Student: What surface does this 73-residue minibinder cover on its target, a cyclic nucleotide-binding domain-containing protein from Nitrospinota?

Target: MKKQYFKRGTKIIEEGTLSDCAYIIESGSVKVSKTTVNGEEQIISILQQNDIFGEMGMIDSLPRSANVVALEDCTVTVMTQDIFNSLSKHNPTALIPILKVLAKRLRKALEIIEGFENGKSSLA

Starting binder: RRRRSERRLRAFIRTMLAFMSGAPSPAGVSEEAEDFFVDLFEFFLPDDFFDRLDGLSDDELETYAYYFSLEFY

This is the structural model for those sequences.
């Protein structure tokens, strides 16, 4: 798999552009943001070492759903759709670290939802 | 019951994917992406999550799918 370097301040992903690769952070950190309907920046997350971003471009070449900007100098591993497809067929164990990150994100989303349910019960 | 949960799961995932891609409706989302997330959800989420999906209103399902969508980019 290929490695890339991004200098602090580089826009690695621009919302709405087409792309077919994901990135796994080896070092550094990035900011994930979306543009609101009012044109304002909404910060979604700060990602650090071992996080992945752009995974939807790897899974299904959909337009980028967020902006990603390097907050410091970053080194990343690039996972293209072709590499992902090859690994899934020939060496699926290489995908396990990516699956672990995605599983962590699913659990985080579930915790957020559980917080809403608790808040609804308190308001009743 | 099992078939209701699977239908609700796929509706949830299609709604989530529409939010992620900026698509105007769930109907335009990729079947490959939907199938990937079905497997991911079934493997990693607890069994009672799927029972919750059966109990959600359509508005609640859309709201929850939106918050899930924020975790993938």
């Amino acid at each position: 798999m290929k490695k890339q370097y991004f200098k602090r301040g580089t826009k690695i992903i621009e919302e709405g552009t087409l792309s077919d690769c994901a990135y796994i952070i080896e070092s550094g950190s990035v900011k994930v943001s979306k543009t609101t309907v009012n044109g304002e920046e909404q910060i979604i997350s700060i990602l650090q070492q071992n996080d992945i971003f752009g995974e939807m471009g790897m899974i299904d070449s959909l337009p980028r759903s967020a902006n990603v900007v390097a907050l410091e100098d970053c080194t990343v591993t690039v996972m293209t759709q072709d590499i992902f497809n090859s690994l899934s067929k020939h060496n699926p164990t290489a995908l396990i670290p990516i699956l672990k990150v995605l599983a962590k994100r699913l659990r985080k989303a579930l915790e957020i939802i559980e917080g809403f349910e608790n808040g609804k019960s308190s308001l009743a | 019951r099992r078939r209701r949960s699977e239908r609700r799961l796929r509706a949830f995932i299609r709604t989530m994917l529409a939010f992620m891609s900026g698509a105007p409706s769930p109907a335009g989302v990729s079947e490959e992406a939907e199938d990937f997330f079905v497997d991911l959800f079934e493997f990693f989420l607890p069994d009672d999550f799927f029972d919750r999906l059966d109990g959600l209103s359509d508005d609640e399902l859309e709201t929850y799918a939106y918050y899930f969508s924020l975790e993938f980019y």

Tutor: It covers a helical stretch from L99 to K120, a patch around M56 and D60, and neighbouring strands. All structures and outcomes here are computed, not measured. Each variant is compared with the baseline, the best design so far, which only an improvement replaces.

Student: The binder's L40 rests against the target's L102 and L106. Briefly, what does L40V do to binding?

Tutor: It is predicted to impair it greatly, and no reliable pose emerges. The shorter valine may reach those leucines less well, a loss this particular design seems unable to absorb.

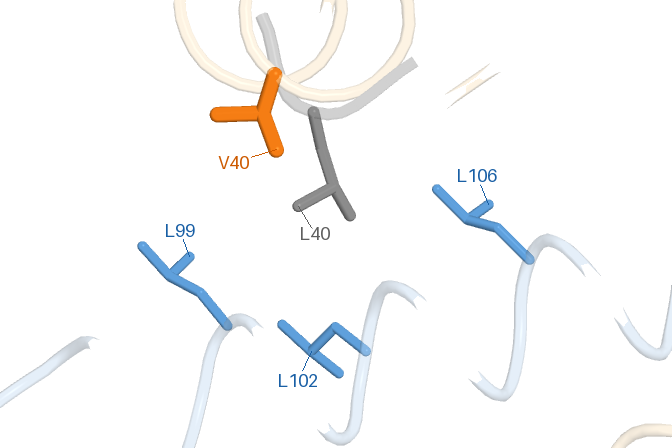
L40V overlaid on the baseline pose near L99, L102 and L106, with the old side chain gray, the new one orange and target residues blue. Here and below, any dashes link polar atoms that lie close in one sampled model; only those that persist from model to model count as bonds in the text.

Student: How does F44R+Y73S change binding? F44 touches the target's A103, while Y73 meets its V32, L47, F53 and R105 and hydrogen-bonds through the backbone to G54 and E55.

Tutor: It sharply erodes predicted binding, leaving the pose uncertain. Both substitutions replace an aromatic ring with a polar side chain, so either could cost hydrophobic packing.

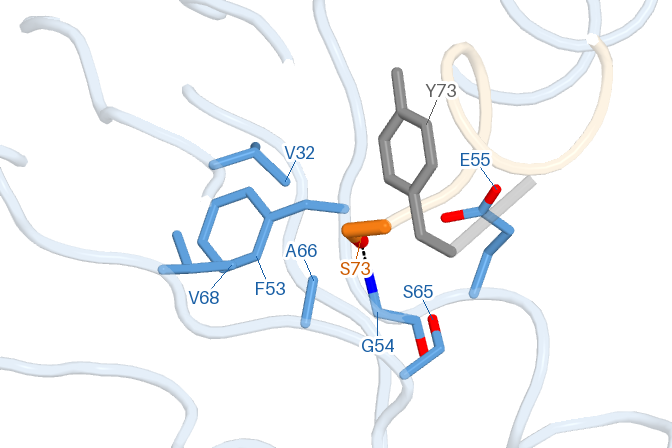
Y73S near the target's V32, F53, G54 and E55.

Student: The binder's loop residue A23 has no steady contact. Is binding gained or reduced with A23L?

Tutor: Neither, by prediction. Leucine finds no lasting partner here either, although the binder's F72 picks up the target's M56.

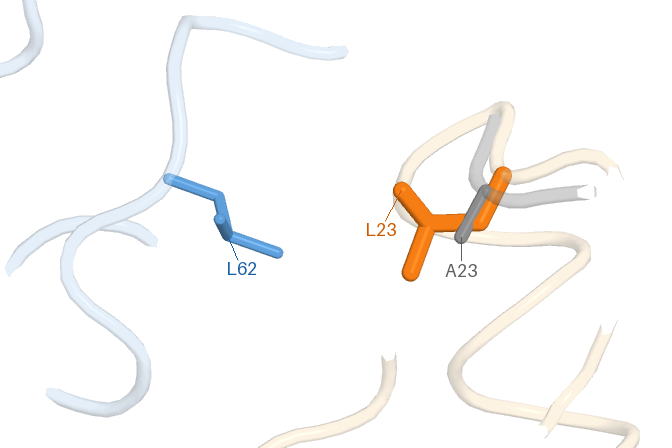
A23L beside the target's L62.

Student: How would you categorise L17I+F49A+L70Q? L17 grazes the target's M56, F49 lies on its L110, and L70 on its I44.

Tutor: Affinity-reducing in the model, with no dependable pose. Alanine removes a ring and glutamine puts a polar group by a hydrophobic partner, but the three effects cannot be separated.

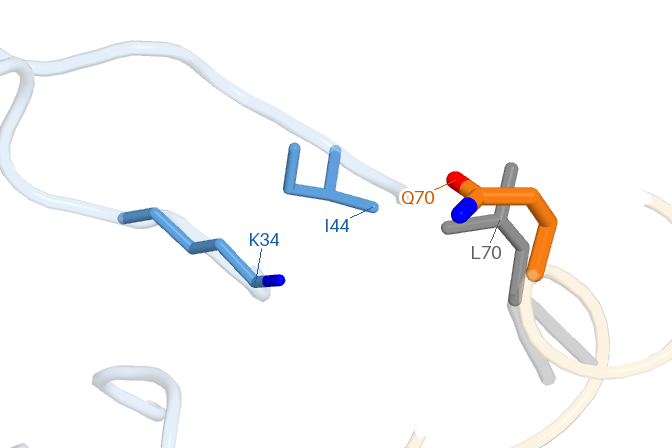
L70Q with the target's K34 and I44.

Student: Back at the binder's last residue, which lies against the target's strands and R105, what does Y73N do?

Tutor: It badly impairs modelled binding, and the placement becomes unclear. This substitution stands alone, suggesting that a small polar side chain cannot replace the ring among V32, L47 and F53.

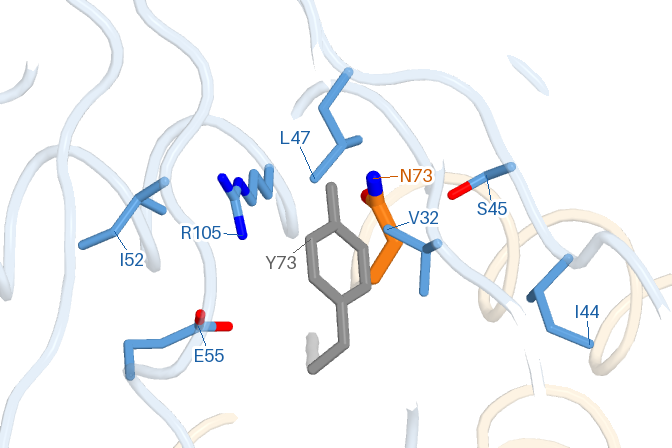
Y73N amid the target's V32, I44, L47 and R105.

Student: The binder's E71 touches the target's R105, K108 and A109, forming a salt bridge with K108. How does E71L change things?

Tutor: It erodes predicted binding and yields no trustworthy pose. Leucine cannot pair with K108, but its shape could matter as much as the missing charge; the cause is unsettled.

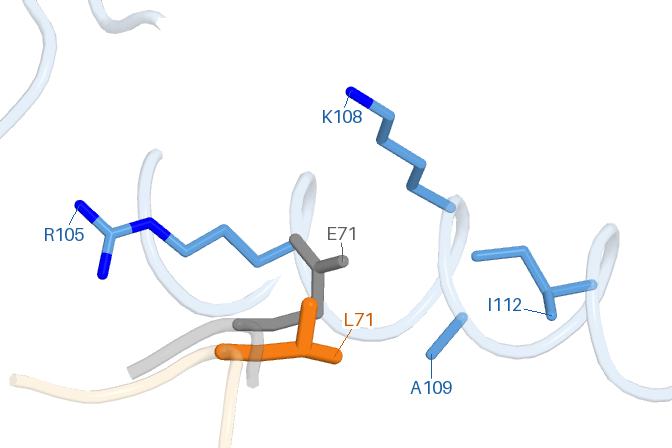
E71L facing the target's R105, K108, A109 and I112.

Student: Y64 contacts the target's I113 and hydrogen-bonds to its E117. Is binding gained or reduced with Y64L+E71N, which also replaces the partner of K108?

Tutor: Reduced, the model says, without settling on a pose. The hydroxyl and the negative charge disappear together, so either loss might contribute.

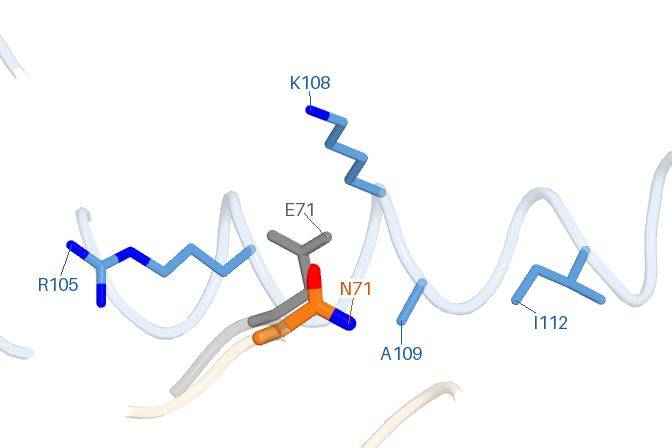
E71N near the target's R105, K108 and A109.

Student: M20, in the binder's first helix, leans on the target's M56. Where does M20R+E71V fall, again changing the residue opposite K108?

Tutor: It is about affinity-neutral in the prediction, so it is not kept. R20 retains M56, adds a salt bridge to the target's D60 and hydrogen-bonds to its S65. V71 keeps R105 and A109 but loses K108, and the binder's S30 and Y73 each lose a hydrogen bond. Gains and losses may cancel.

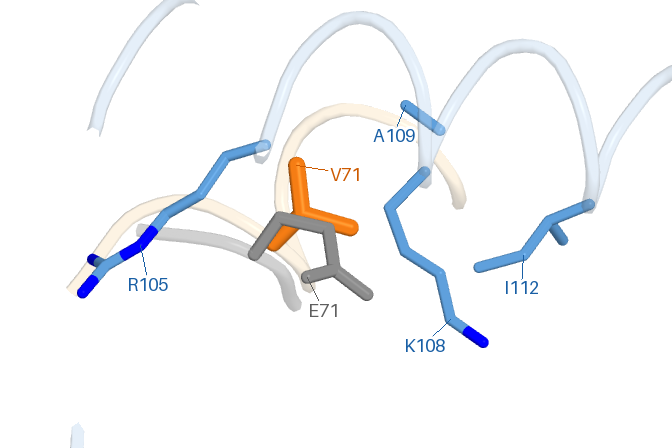
E71V alongside the target's R105, K108 and A109.

Student: And M20R+D39I+R52I? Besides M20 on M56, that changes the binder's D39, which has no steady contact, and R52, which pairs with the target's E114.

Tutor: It improves predicted binding and becomes the baseline. R20 again engages M56, D60 and S65, I39 has no steady partner, and I52 settles against the target's E117. The E114 salt bridge is gone, and the binder's D48 now sits near that like charge. Arginine suits a site with both hydrophobic and acidic partners, but no single substitution can take the credit.

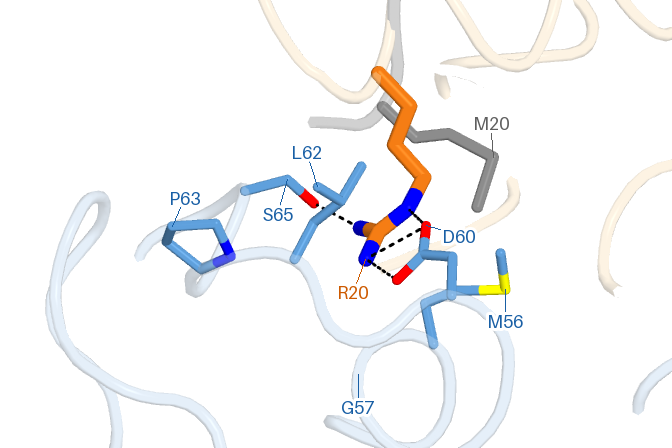
M20R with the target's M56, D60 and S65.

Student: What about R20M+L45F+L70F? R20 holds those three target residues, L45 touches the target's L106 and L110, and L70 its I44.

Tutor: It erodes computed binding severely, with no clear pose. Methionine cannot make arginine's salt bridge, and the two larger rings may crowd their sites.

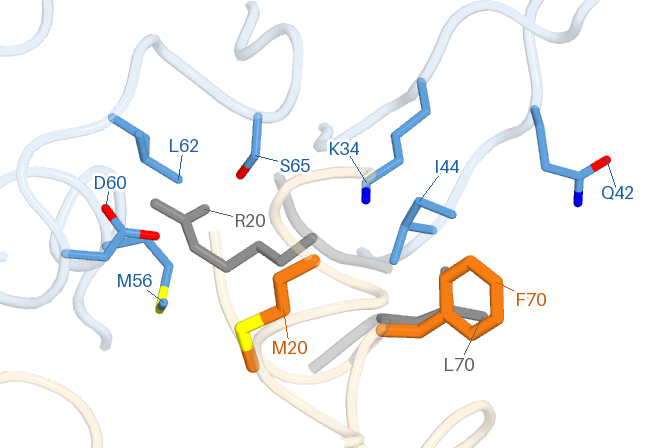
R20M and L70F with the target's K34, I44, M56, D60 and S65.

Student: The binder's F72 sits among the target's M56, L102, R105 and L106. Gained or reduced with F72K?

Tutor: Greatly reduced in the prediction, and the binder has no convincing placement. Lysine would bring a positive charge into a largely hydrophobic site beside R105, probably a poor exchange for the ring.

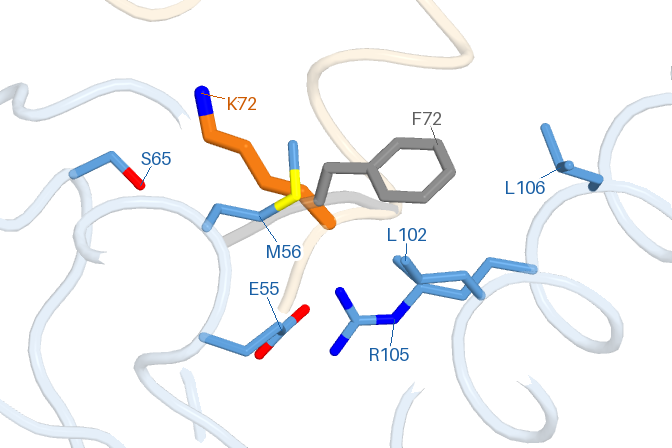
F72K among the target's M56, L102, R105 and L106.

Student: The binder's S21 only brushes the target's L62. How would you class S21G?

Tutor: Affinity-enhancing, as modelled, and it is carried forward. Glycine still only brushes L62. Elsewhere, the binder's F36 gains the target's L99, the F72 backbone hydrogen-bonds to S65, and Y73 hydrogen-bonds to R105. Glycine's flexibility may let the binder settle differently, though its own contact explains little.

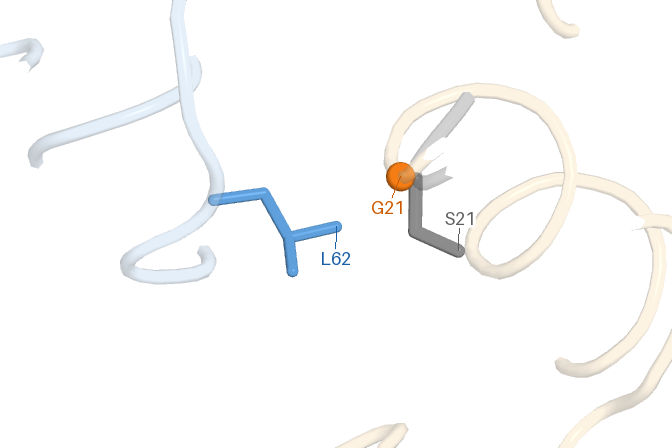
S21G next to the target's L62.

Student: Neither A23 nor E42 of the binder has a steady contact. What does A23L+E42R do?

Tutor: It improves expected binding, giving a new baseline. L23 now lies against the target's L62, and R20 adds hydrogen bonds to the backbone of L62 and P63. R42 has no steady partner. A23L alone made little difference earlier, so the benefit may depend on the intervening changes or on E42R.

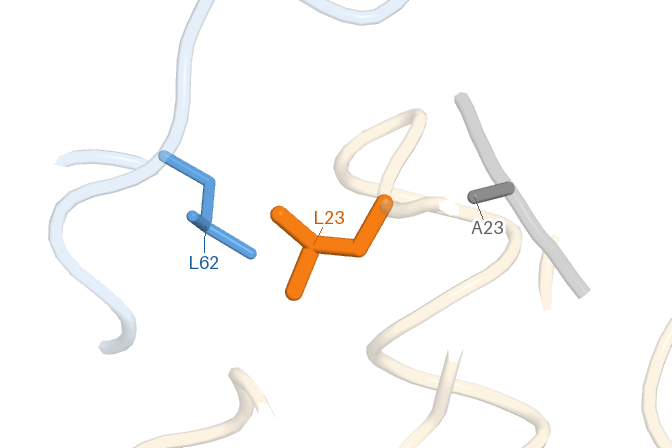
A23L and the target's L62.

Student: R20 now engages the target's M56, D60, L62, P63 and S65, while E71 meets its K108 and A109. How does R20M+E71F change binding?

Tutor: It erodes it heavily in the model. M20 keeps only M56. F71 touches K108 and A109 and reaches the target's I112, but has no salt bridge. The extra hydrophobic contact apparently cannot offset the lost polar ones.

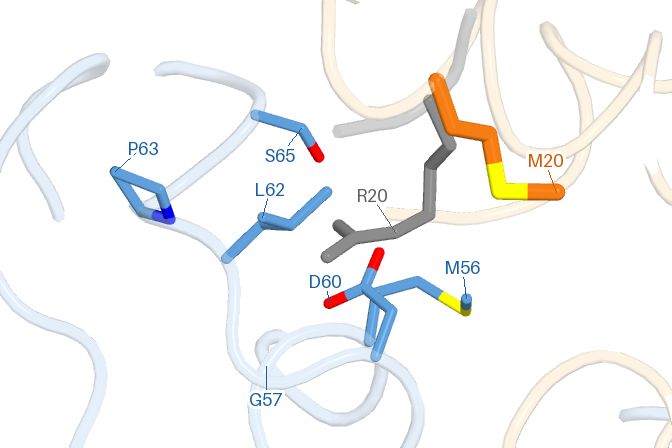
R20M near the target's M56, D60, L62, P63 and S65.

Student: Gained or reduced with L40P+Y66F+F68W? L40 rests on the target's L102 and L106, Y66 skims its Q42, and F68 contacts its L106, A109, L110 and I113.

Tutor: Steeply reduced, by prediction, with the pose unresolved. Proline could disrupt the binder's second helix, and tryptophan may be too bulky for the site of F68. Neither is tested separately.

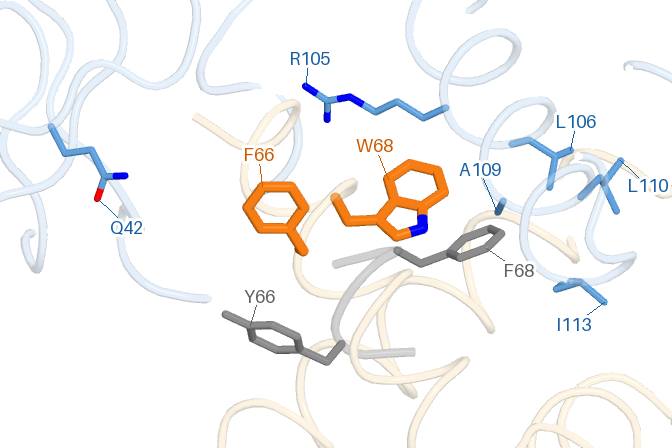
F68W and Y66F with the target's Q42, L106, A109, L110 and I113.

Student: How do you categorise E71V alone, replacing the residue that touches A109 and pairs with K108?

Tutor: Roughly affinity-neutral in the model, so the baseline stays. V71 contacts R105 and A109, while the binder's Y67 gains I112 and its L70 loses I44. The K108 salt bridge therefore looks dispensable here, and charge loss alone may not explain the earlier result with leucine.

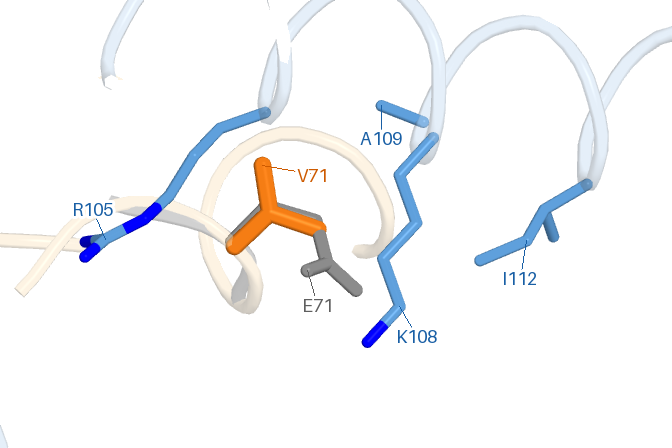
E71V opposite the target's R105, K108, A109 and I112.

Student: What does A33S+L40N+I52L do? A33 touches the target's D60, L40 its L102 and L106, and I52 its I113 and E117.

Tutor: It strongly impairs predicted binding. S33 keeps D60, N40 trades both leucines for the target's L99, and L52 keeps E117 but loses I113. A polar amide in that hydrophobic patch is a plausible cause, though the other substitutions may contribute.

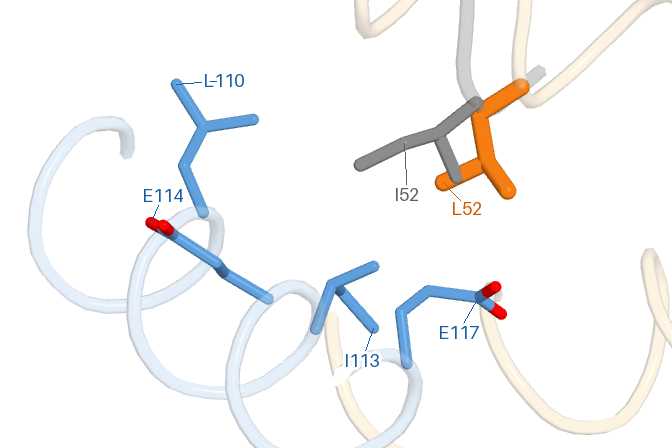
I52L by the target's I113, E114 and E117.

Student: On this baseline, how does L40V alone change binding, with L40 still against L102 and L106?

Tutor: It leaves computed binding about as is, and is not adopted. Valine only grazes the two leucines, and the binder's L70 loses I44. The same substitution was very costly in the starting design, so contacts gained since may make the interface more forgiving.

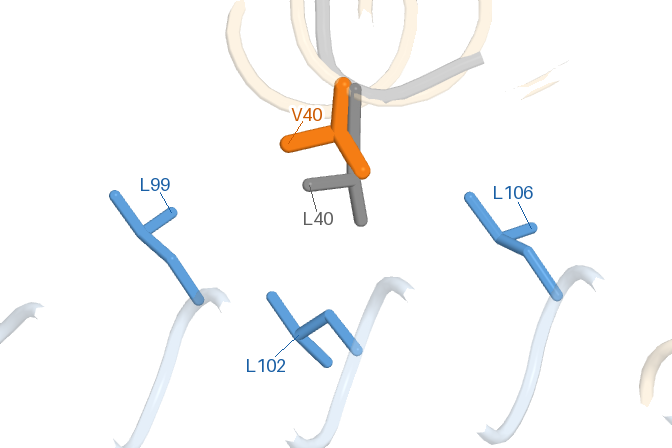
L40V near the target's L99, L102 and L106.

Student: Gained or reduced with M16F+R20M+I52R? The binder's M16 has no steady contact, R20 has its network around D60, and I52 lies on I113 and E117.

Tutor: Much reduced in the prediction. F16 finds no partner, and M20 keeps only M56 and a backbone hydrogen bond to S65. R52 forms salt bridges with the target's E114 and E117, but the binder's E60 loses its bridge to K120. Every variant reverting R20 fares badly, which suggests arginine matters, although each carries other substitutions.

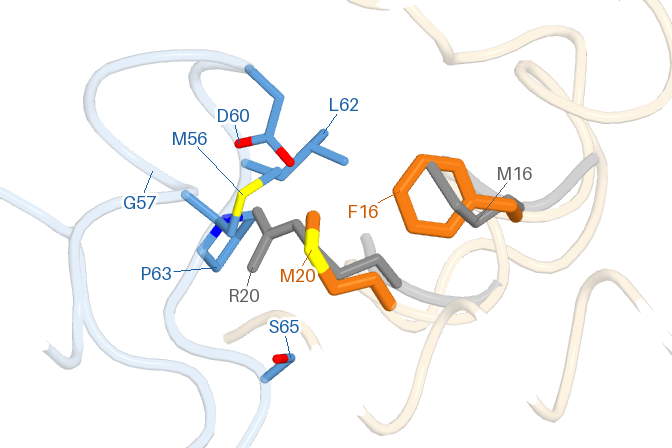
R20M and M16F with the target's M56, D60, L62 and S65.

Student: Which design comes out best overall?

Tutor: The one carrying M20R+S21G+A23L+D39I+E42R+R52I. Its predicted binding is far better than the start's, and its modelled interface is confident.

Final binder: RRRRSERRLRAFIRTMLAFRGGLPSPAGVSEEAEDFFVILFRFFLPDDFFDILDGLSDDELETYAYYFSLEFY

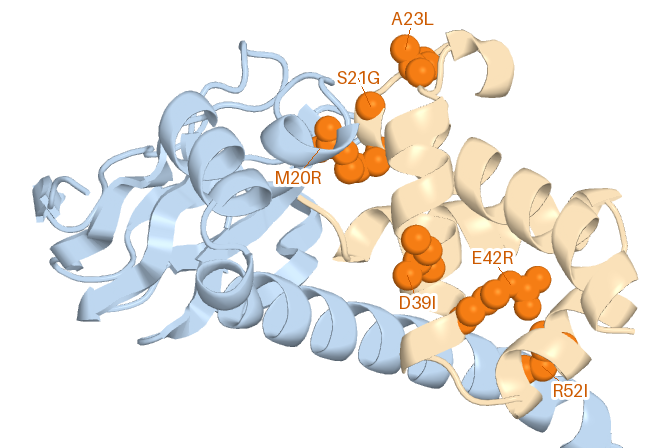
The final complex, with the target pale blue, the binder pale orange and side chains that differ from the start as orange spheres.

Student: So what does this target want from a binder?

Tutor: The predictions favor a hydrophobic face against the target's L99, L102, L106, L110 and I113, supplied by the binder's F36, L40, L45, F49 and F68. The clearest evidence supports keeping the rings of F72, in its hydrophobic site, and Y73, against the target's strands.

Around the target's D60, L62 and S65, they favor glycine at binder position 21, along with arginine at 20 for its salt bridge and hydrogen bonds and leucine at 23, though those two help only in combinations. Position 71 accepts glutamate or valine, while leucine fares worse. At 52, the favored design has isoleucine and no salt bridge.

They argue against lysine at 72, small polar residues at 73 and, less directly, proline or asparagine at 40. Even valine at 40 is tolerated only in the improved design, so a substitution needs judging in the binder that carries it.